A tryptophan on a β-strand, in the company of a leucine and several arginines, marked the polar side of this binding site, while the other side was a largely hydrophobic stretch of helices. The target was an α-D-phosphohexomutase C-terminal domain-containing protein from Haloplanus rallus, and the binder was a three-helix miniprotein of 64 residues. No experiment stood behind the structures or binding outcomes described here; all were predictions.

Target sequence: MWPAETLCPDGPLAACKLAELVATNGPLADLVAEIPTYPIRRQNIEVAAPEKATLIDRVASLVTERYDASSITTLDGVRIETETGWMLIRASGTQPLVRLTAEARTDDDVERLLAEAENLVATARSEE

Starting binder sequence: SEFFYLVAKALLKLVKDPKYREILKYYEWRFAEFYVGDDDNIEEMYSLENSFTDFAEFVIKQLQ

Structure prediction before any mutation:
Amino acid sequence: MWPAETLCPDGPLAACKLAELVATNGPLADLVAEIPTYPIRRQNIEVAAPEKATLIDRVASLVTERYDASSITTLDGVRIETETGWMLIRASGTQPLVRLTAEARTDDDVERLLAEAENLVATARSEE
Amino acid sequence: SEFFYLVAKALLKLVKDPKYREILKYYEWRFAEFYVGDDDNIEEMYSLENSFTDFAEFVIKQLQ
């Protein structure tokens, strides 16, 4: 039985297995314990299912025009790293929505990143 | 799901191979998305957690 409240005995087996793997690797266990938790928030924007892929493509194009290529990842959605944190714009696989996620060192910076992500989506929608 | 997020971030500090790092970044974002959401498909989350755990096991053994 895994001790500590961060382990969930009635949760998925994957979590227990991963915890054991981490516990048996000292450097990894140390890093996990040392990583600070930063503010992170998510918003949803309702987008009809047939429009999601086109919208993400337009957002990717817009982002390429506005941000340095080294800060952009488009593997599954569009992720932009900035000096203050990162933002992610990604279509839900099953729901008629696009998700905006941001992480930064402060709540104010998270709010700014989410507002920028929302603006990118709004701009992409208005340009059709 | 916070735990998976932190492990992905930690592995990114240790792993140097660009191909493995790209895979870890993908998992990092997906777990960040689930960590703060409460309206997600829970079956998709468990599937992601299972596939990550298998990948992490492989990578962690390379570190030992």

The binder's first and third helices lay mainly against the target's helices, around Leu18, Leu28 and Leu31. Its second helix crossed the strands bearing the target's Arg79, Trp86, Leu88 and Arg90. Each mutant was built on, and compared with, the best design up to that point, called the parent sequence.

With Trp29Gln and Asp39Glu, the binder was predicted to hold the target more tightly. The tryptophan, on the second helix, had rested against the target's Thr73, Leu75, Arg79 and Leu88. Glutamine kept Arg79 and Leu88, reached Trp86 and formed a hydrogen bond to the backbone of Asp76, so a slimmer, polar side chain appeared to suit this partly polar surface. In the binder's loop, Glu39 gave up the aspartate's links to the target's Arg42 and Asn44. Neither replacement was tested alone, and both entered the parent sequence.

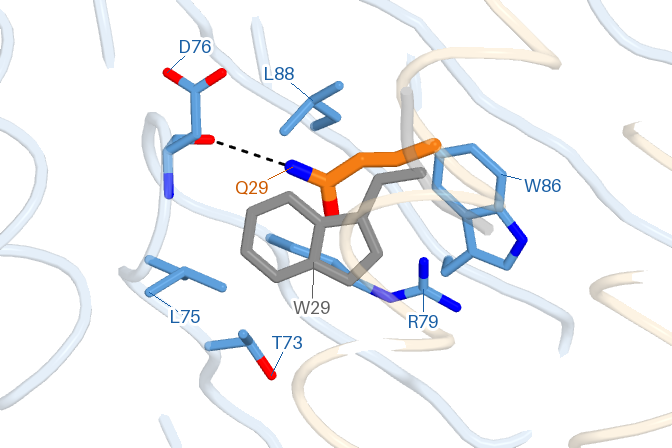
Trp29Gln beside the target's Asp76, Arg79, Trp86 and Leu88, with the old side chain in gray, the new one in orange and target residues in blue. Each close-up shows one of several predicted models, with close polar atoms joined by dashes; the description keeps to bonds found in a majority of the models.

Introducing Leu6Tyr, Val7Leu and Gln29Tyr lowered predicted binding sharply. On the first helix, Tyr6 still touched the target's Ile35, and Leu7 added the target's Leu28 to the valine's partners, Leu18 and Val22. Tyr29 preserved the backbone hydrogen bond but left the target's Trp86. All three side chains had grown, so crowding was possible, although the contacts did not show which was responsible.

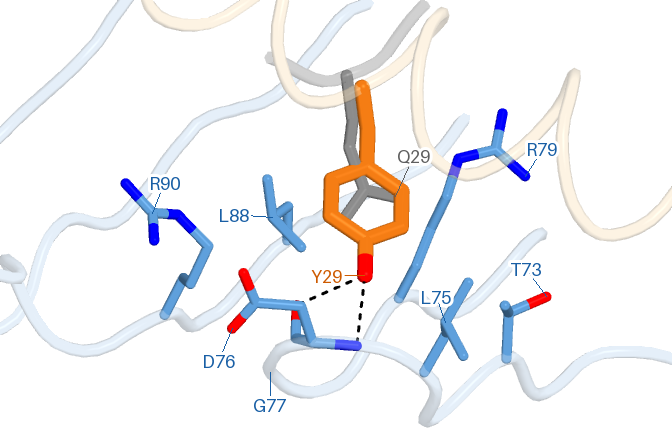
Gln29Tyr among the target's Leu75, Asp76, Arg79, Leu88 and Arg90.

When Glu2Phe and Gln29Ile were introduced, the computed verdict was impaired binding. Near the binder's amino terminus, phenylalanine only grazed the target's Thr37, to which glutamate had been hydrogen bonded. Isoleucine stayed against the target's Arg79 and Leu88 but lost Trp86 and, lacking a polar group, the bond to the Asp76 backbone. Hydrophobic contact alone seemed an incomplete substitute for the glutamine.

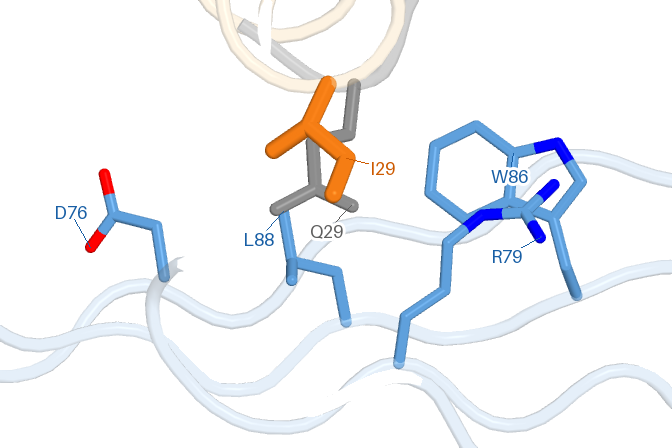
Gln29Ile with the target's Asp76, Arg79, Trp86 and Leu88.

Gln29Tyr combined with Thr53Ile greatly destabilized the modelled complex. Here tyrosine kept all the glutamine's partners, and Ile53, on the third helix, added the target's Ala14 to Lys17 and Leu18. The losses lay elsewhere, including a backbone hydrogen bond between the binder's Lys25 and the target's Arg79. The contacts of the replaced residues did not account for so large a decline.

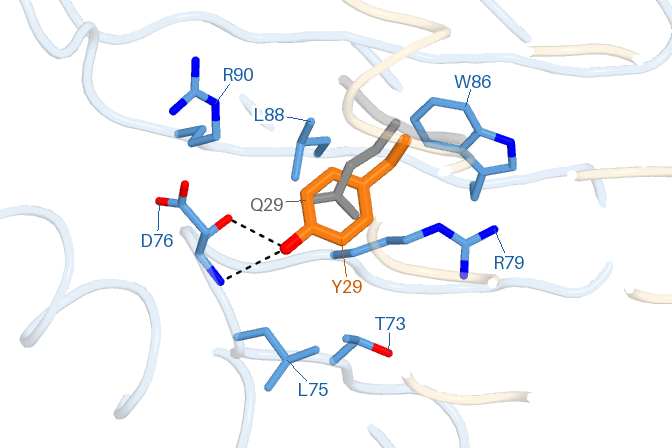
Gln29Tyr shown with the target's Asp76, Arg79, Trp86, Leu88 and Arg90.

The replacements Lys13Met, Ser47Lys and Val59Ile were about neutral with respect to predicted affinity. Methionine lay against the target's Leu31 and Ile35 just as lysine had, presumably because both offer a long, flexible, nonpolar stem. Positions 47 and 59, on the third helix, made no lasting contact with the target before or after. The parent sequence was retained.

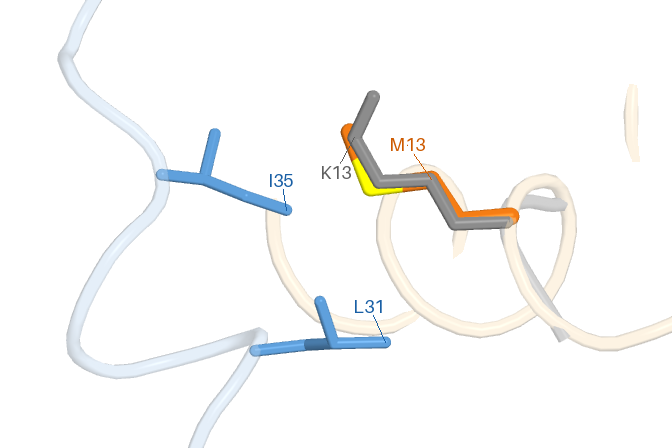
Lys13Met next to the target's Leu31 and Ile35.

After Glu2Gln, Arg30Tyr and Asp54Pro, the predicted affinity was lower. Tyr30 removed a positive charge from beside the target's Arg90 and formed hydrogen bonds to it and to Asp76, but gave up the arginine's salt bridge with Asp76. Gln2 scarcely reached the target's Thr37. Pro54 abolished a salt bridge with the target's Lys17 and placed a residue with no backbone NH in the third helix, which may have outweighed any relief of charge repulsion.

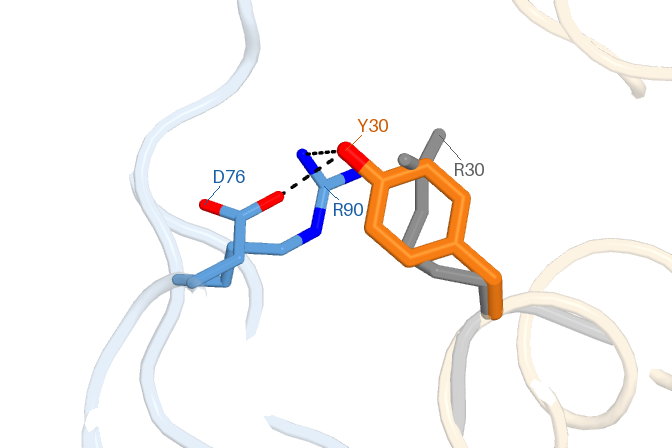
Arg30Tyr with the target's Asp76 and Arg90.

Carrying Gln29Tyr and Glu57Ile, the binder was expected to grip the target more loosely. Tyr29 again held the Asp76 backbone of the target but lost Trp86. On the third helix, Glu57 had both leaned on the target's Leu21 and paired with its Lys17. Isoleucine could supply only the nonpolar part of that arrangement, a plausible contribution to the decline.

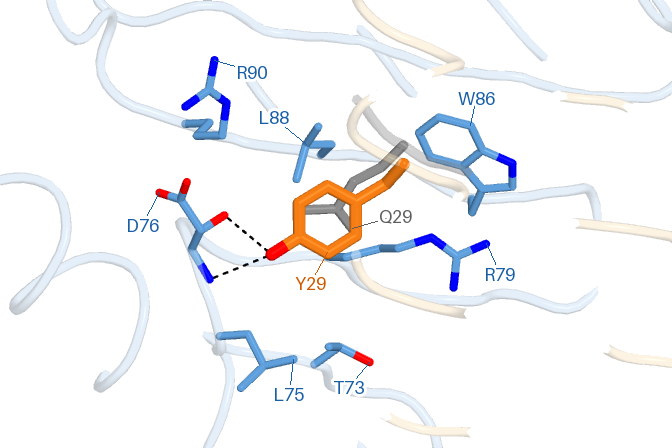
Gln29Tyr in the region of the target's Leu75, Asp76, Arg79, Trp86 and Leu88.

Introducing Glu28Leu and Gly37Lys reduced computed binding. Glu28, on the second helix, had formed a salt bridge with the target's Arg79 and touched Trp86, despite lying near the like-charged Glu103. Leucine made no stable contact in its place. Lys37, in the binder's loop, found no partner either, and a positive charge was probably a poor match for the target's Arg42, which the glycine had just brushed.

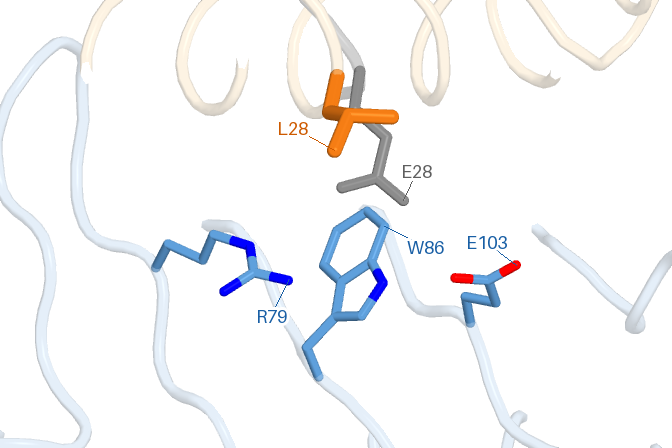
Glu28Leu with the target's Arg79, Trp86 and Glu103.

For Tyr5Leu, Lys13Met and Phe34Leu, the predicted verdict was improved binding. Leu5 lost the tyrosine's hydrogen bond to the target's Glu103 and only skimmed Ile40. Met13 kept the target's Leu31 and Ile35, and position 34, on the second helix, remained out of steady contact. The contacts did not explain the gain, and Lys13Met had already appeared in a neutral mutant. All three replacements joined the parent sequence.

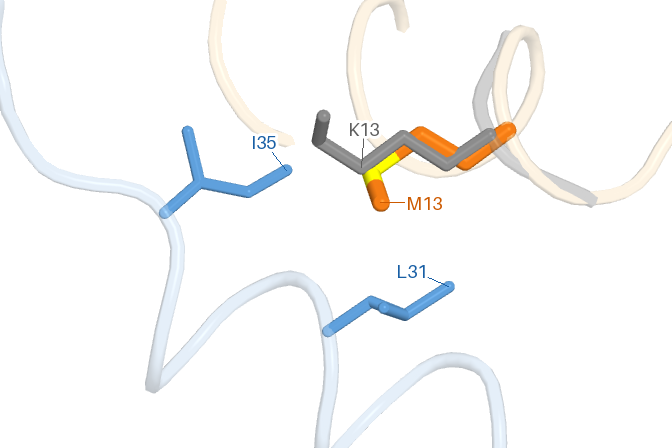
Lys13Met against the target's Leu31 and Ile35.

Tyr26Pro, Glu28Trp and Arg30Glu together were predicted to destabilize the complex severely, and the mutant could not be placed on the target with confidence. In the parent sequence, Tyr26 had covered the target's Leu75 and Asp76, Glu28 had paired with Arg79, and Arg30 had lain against Arg90. A glutamate might have complemented that last arginine, but any benefit could have been masked by a proline in the second helix and the removal of the Glu28 charge.

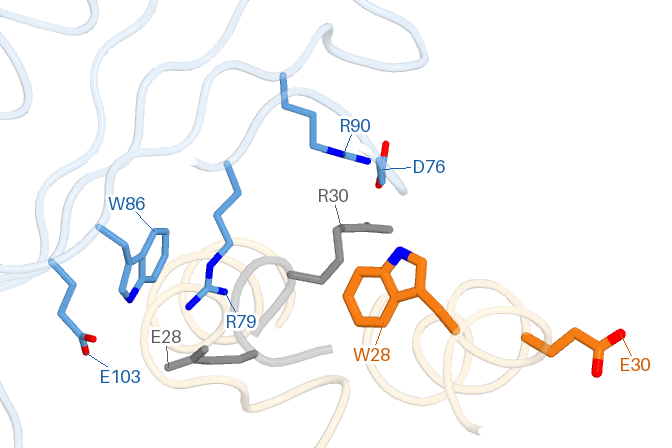
Glu28Trp and Arg30Glu, with the mutant laid onto the earlier design's pose, near the target's Asp76, Arg79, Trp86, Arg90 and Glu103.

The replacements Ala32Leu, Val36Pro and Thr53Ile strongly reduced predicted affinity. Leu32 kept the alanine's contacts with the target's Ile40 and Trp86 and gained a backbone hydrogen bond to Arg42, whereas Pro36, at the end of the same helix, lost the valine's hold on Ile40 and Arg42. Ile53 moved from the target's Leu18 toward Ala14, and the binder's Asp54 and Glu57 both parted from the target's Lys17. Both sides of the interface thus appeared disturbed.

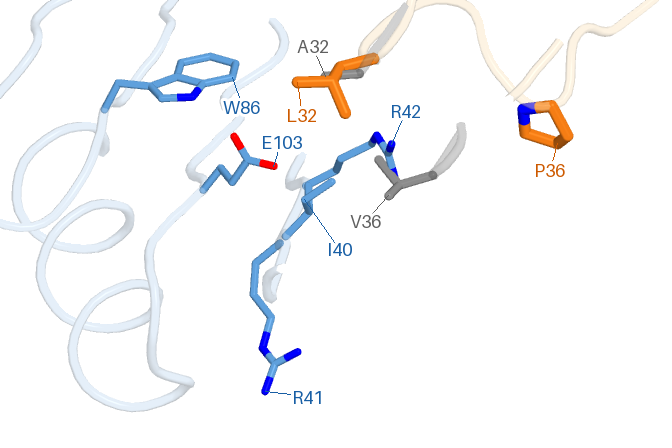
Ala32Leu and Val36Pro near the target's Ile40, Arg41, Arg42 and Trp86.

After Leu5Lys and Glu57Asp, the computed affinity was much lower, and the binder settled in a different pose. Lys5 lost even the leucine's faint contact with the target's Ile40. Asp57 left the target's Lys17 and Leu21 and only brushed Ala14. Aspartate conserved the charge but may have lacked the reach, although the changed pose made it hard to separate cause from consequence.

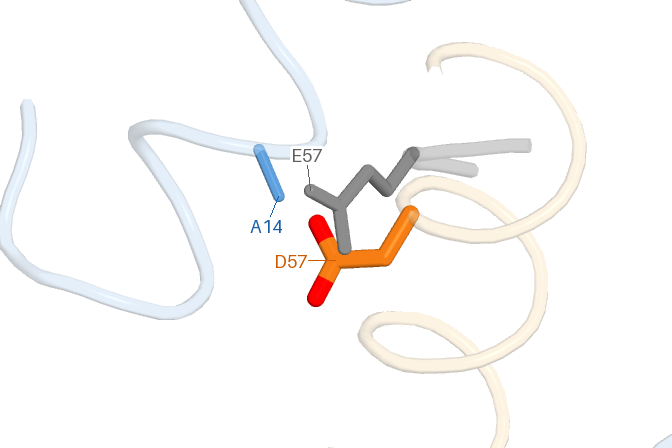
Glu57Asp near the target's Ala14, with the old binder laid onto the new pose.

With Leu11Ile and Lys25Asn, the binder was predicted to bind far more loosely, and no reliable pose emerged. Leu11, on the first helix, had met the target's Leu28. Lys25, on the second, had run alongside the target's Arg79, made a backbone hydrogen bond with it and formed a salt bridge with Glu81. Asparagine lacked lysine's length and charge, and β-branched isoleucine favors helices less than leucine, so either could have contributed.

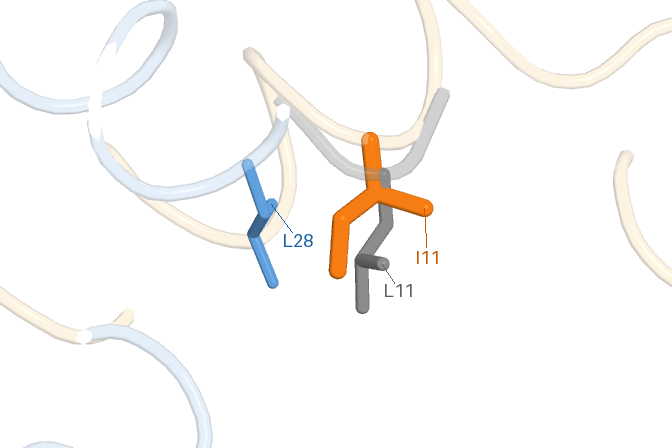
Leu11Ile beside the target's Leu28, with the mutant laid onto the earlier design's pose.

Introducing Leu5Ala, Glu33Asp and Tyr35Asn lowered predicted binding drastically and altered the pose. Glu33 had formed a salt bridge with the target's Arg90, touched Leu88 and made a backbone hydrogen bond with Arg42, while Tyr35 had rested on the target's Ile40. None of the three shorter side chains kept a steady contact, suggesting that too much reach toward the target's strands had been removed at once.

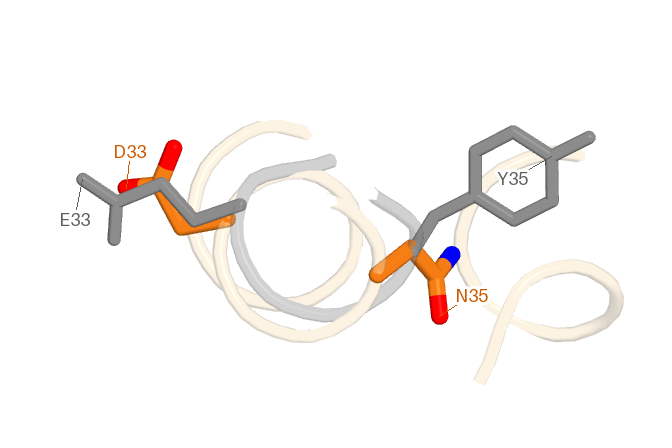
Glu33Asp and Tyr35Asn, with the old binder laid onto the new pose and no target residue close enough to be drawn.

When Val7Phe and Glu57Gly were introduced, the modelled verdict was weaker binding. Phe7 spread beyond the target's Leu18 and Val22 to Leu21 and Leu28, while the binder's Phe3 slipped off the target's Ala19. Gly57 lost the salt bridge with the target's Lys17 and most of the contact with Leu21. Wider hydrophobic coverage apparently did not compensate for that loss, or for a flexible glycine within a helix.

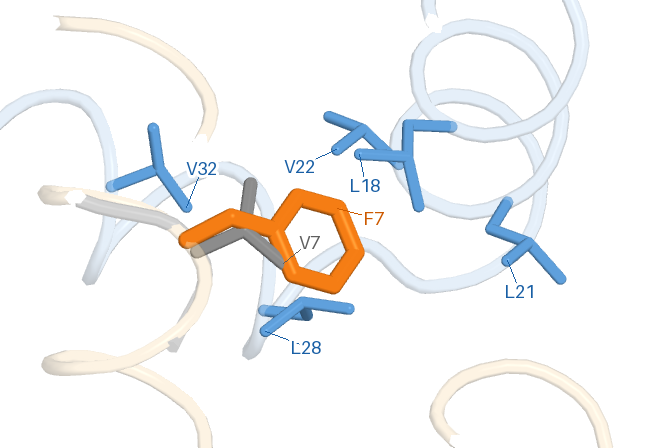
Val7Phe among the target's Leu18, Leu21, Val22, Leu28 and Val32.

Ala10Phe and Ala56Ile were computed to destabilize the complex. Phe10 added the target's Leu28 and Ile35 to Leu31 and Val32, and Ile56, on the third helix, closed on the target's Leu18. However, the binder's Phe3, Phe4 and Val7 lost the target's Ala19, Ala14 and Val22, respectively. The larger side chains seemed to have won their contacts by displacing the first helix.

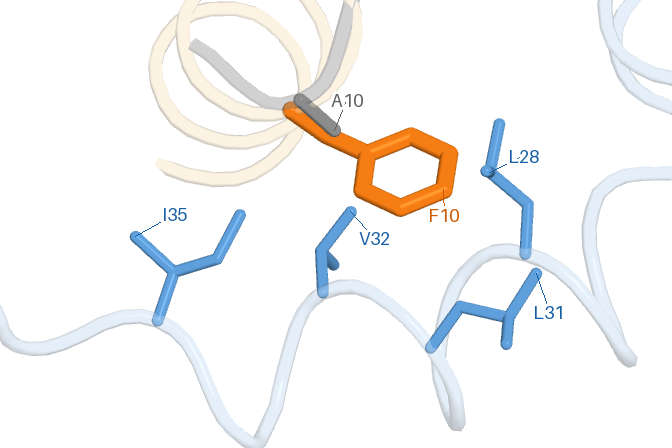
Ala10Phe with the target's Leu28, Leu31, Val32 and Ile35, the old binder laid onto the new pose.

The replacements Glu2Ser and Tyr46His enhanced predicted affinity. Serine gave up the glutamate's contact with the target's Thr37, and position 46, on the third helix, had no steady partner as either tyrosine or histidine. The binder's Glu33 also lost its backbone hydrogen bond with the target's Arg42. Nothing in these contacts explained the improvement. Both replacements passed into the parent sequence.

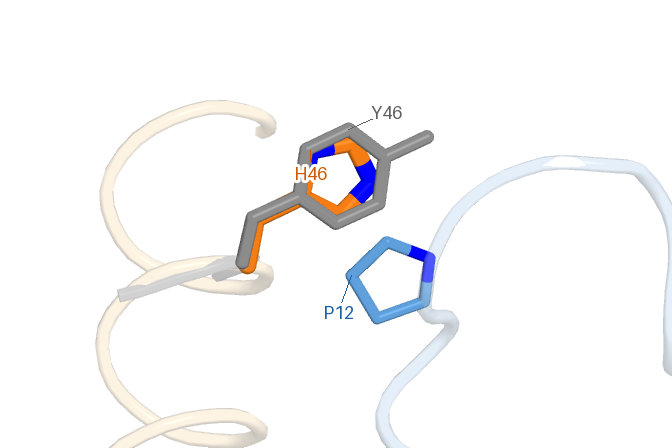
Tyr46His near the target's Pro12.

After Gln29Tyr and Glu57Ile were made in this new parent sequence, the predicted affinity was lower. As before, Tyr29 lost the target's Trp86 and Ile57 lost Lys17. The binder's Lys25 also let go of the target's Arg79 and Glu81, which suggested that the bulkier ring might have unsettled its neighbor one helical turn away.

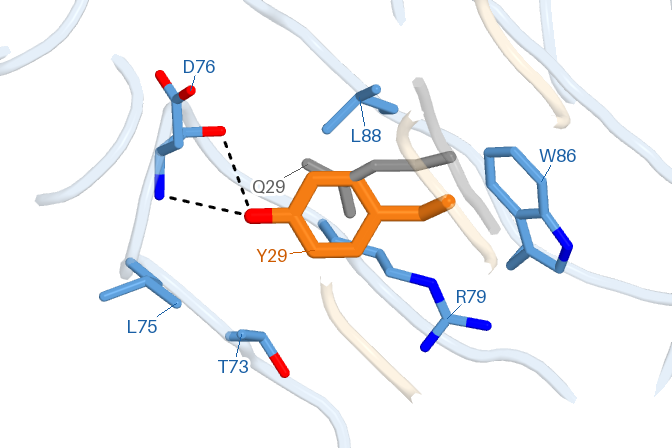
Gln29Tyr alongside the target's Thr73, Leu75, Asp76, Arg79, Trp86 and Leu88.

The best design overall was therefore the parent sequence carrying Glu2Ser, Tyr5Leu, Lys13Met, Trp29Gln, Phe34Leu, Asp39Glu and Tyr46His. It was predicted to bind far better than the starting design, with a confidently modelled interface.

Final binder sequence: SSFFLLVAKALLMLVKDPKYREILKYYEQRFAELYVGDEDNIEEMHSLENSFTDFAEFVIKQLQ

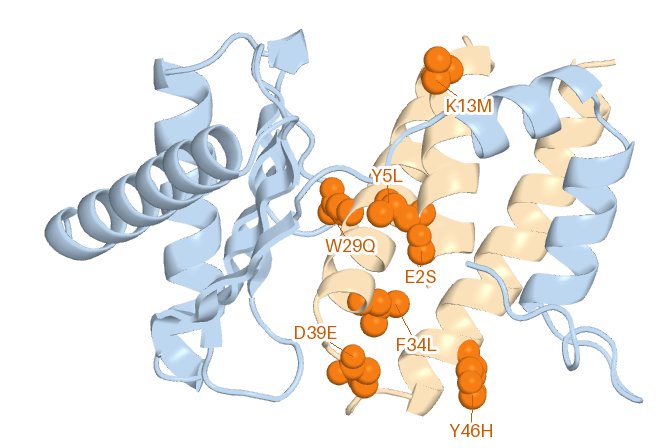
The whole final complex, with the target in pale blue, the binder in pale orange and side chains that differ from the start as orange spheres.

Because replacements always came in groups, the preferences at single positions remained inferences. Against the target's helices, the predictions favored a closely fitted hydrophobic face made of the binder's Phe3, Phe4, Leu6, Val7, Ala10, Leu11, Met13, Leu14, Phe52 and Ile60, with positions 7, 10 and 56 kept small. At its edge they favored Thr53 and the acidic Asp54 and Glu57, both paired with the target's Lys17.

Across the strands, the predictions favored long polar side chains on the binder: Lys25 for the target's Arg79 and Glu81, Glu28 for Arg79, Glu33 for Arg90, and Gln29 for Trp86, Leu88 and the Asp76 backbone. The binder's Tyr26 covered the target's Leu75 and Asp76, its Ala32, Tyr35 and Val36 met Ile40, and its Asp38 paired with Arg42 and Arg99. The changes to avoid, judging by the mutants predicted to bind less well, were prolines in the helices, tyrosine or isoleucine at position 29, extra bulk on the hydrophobic face, and shortening or neutralizing the salt-bridging residues at positions 25, 28, 33, 54 and 57.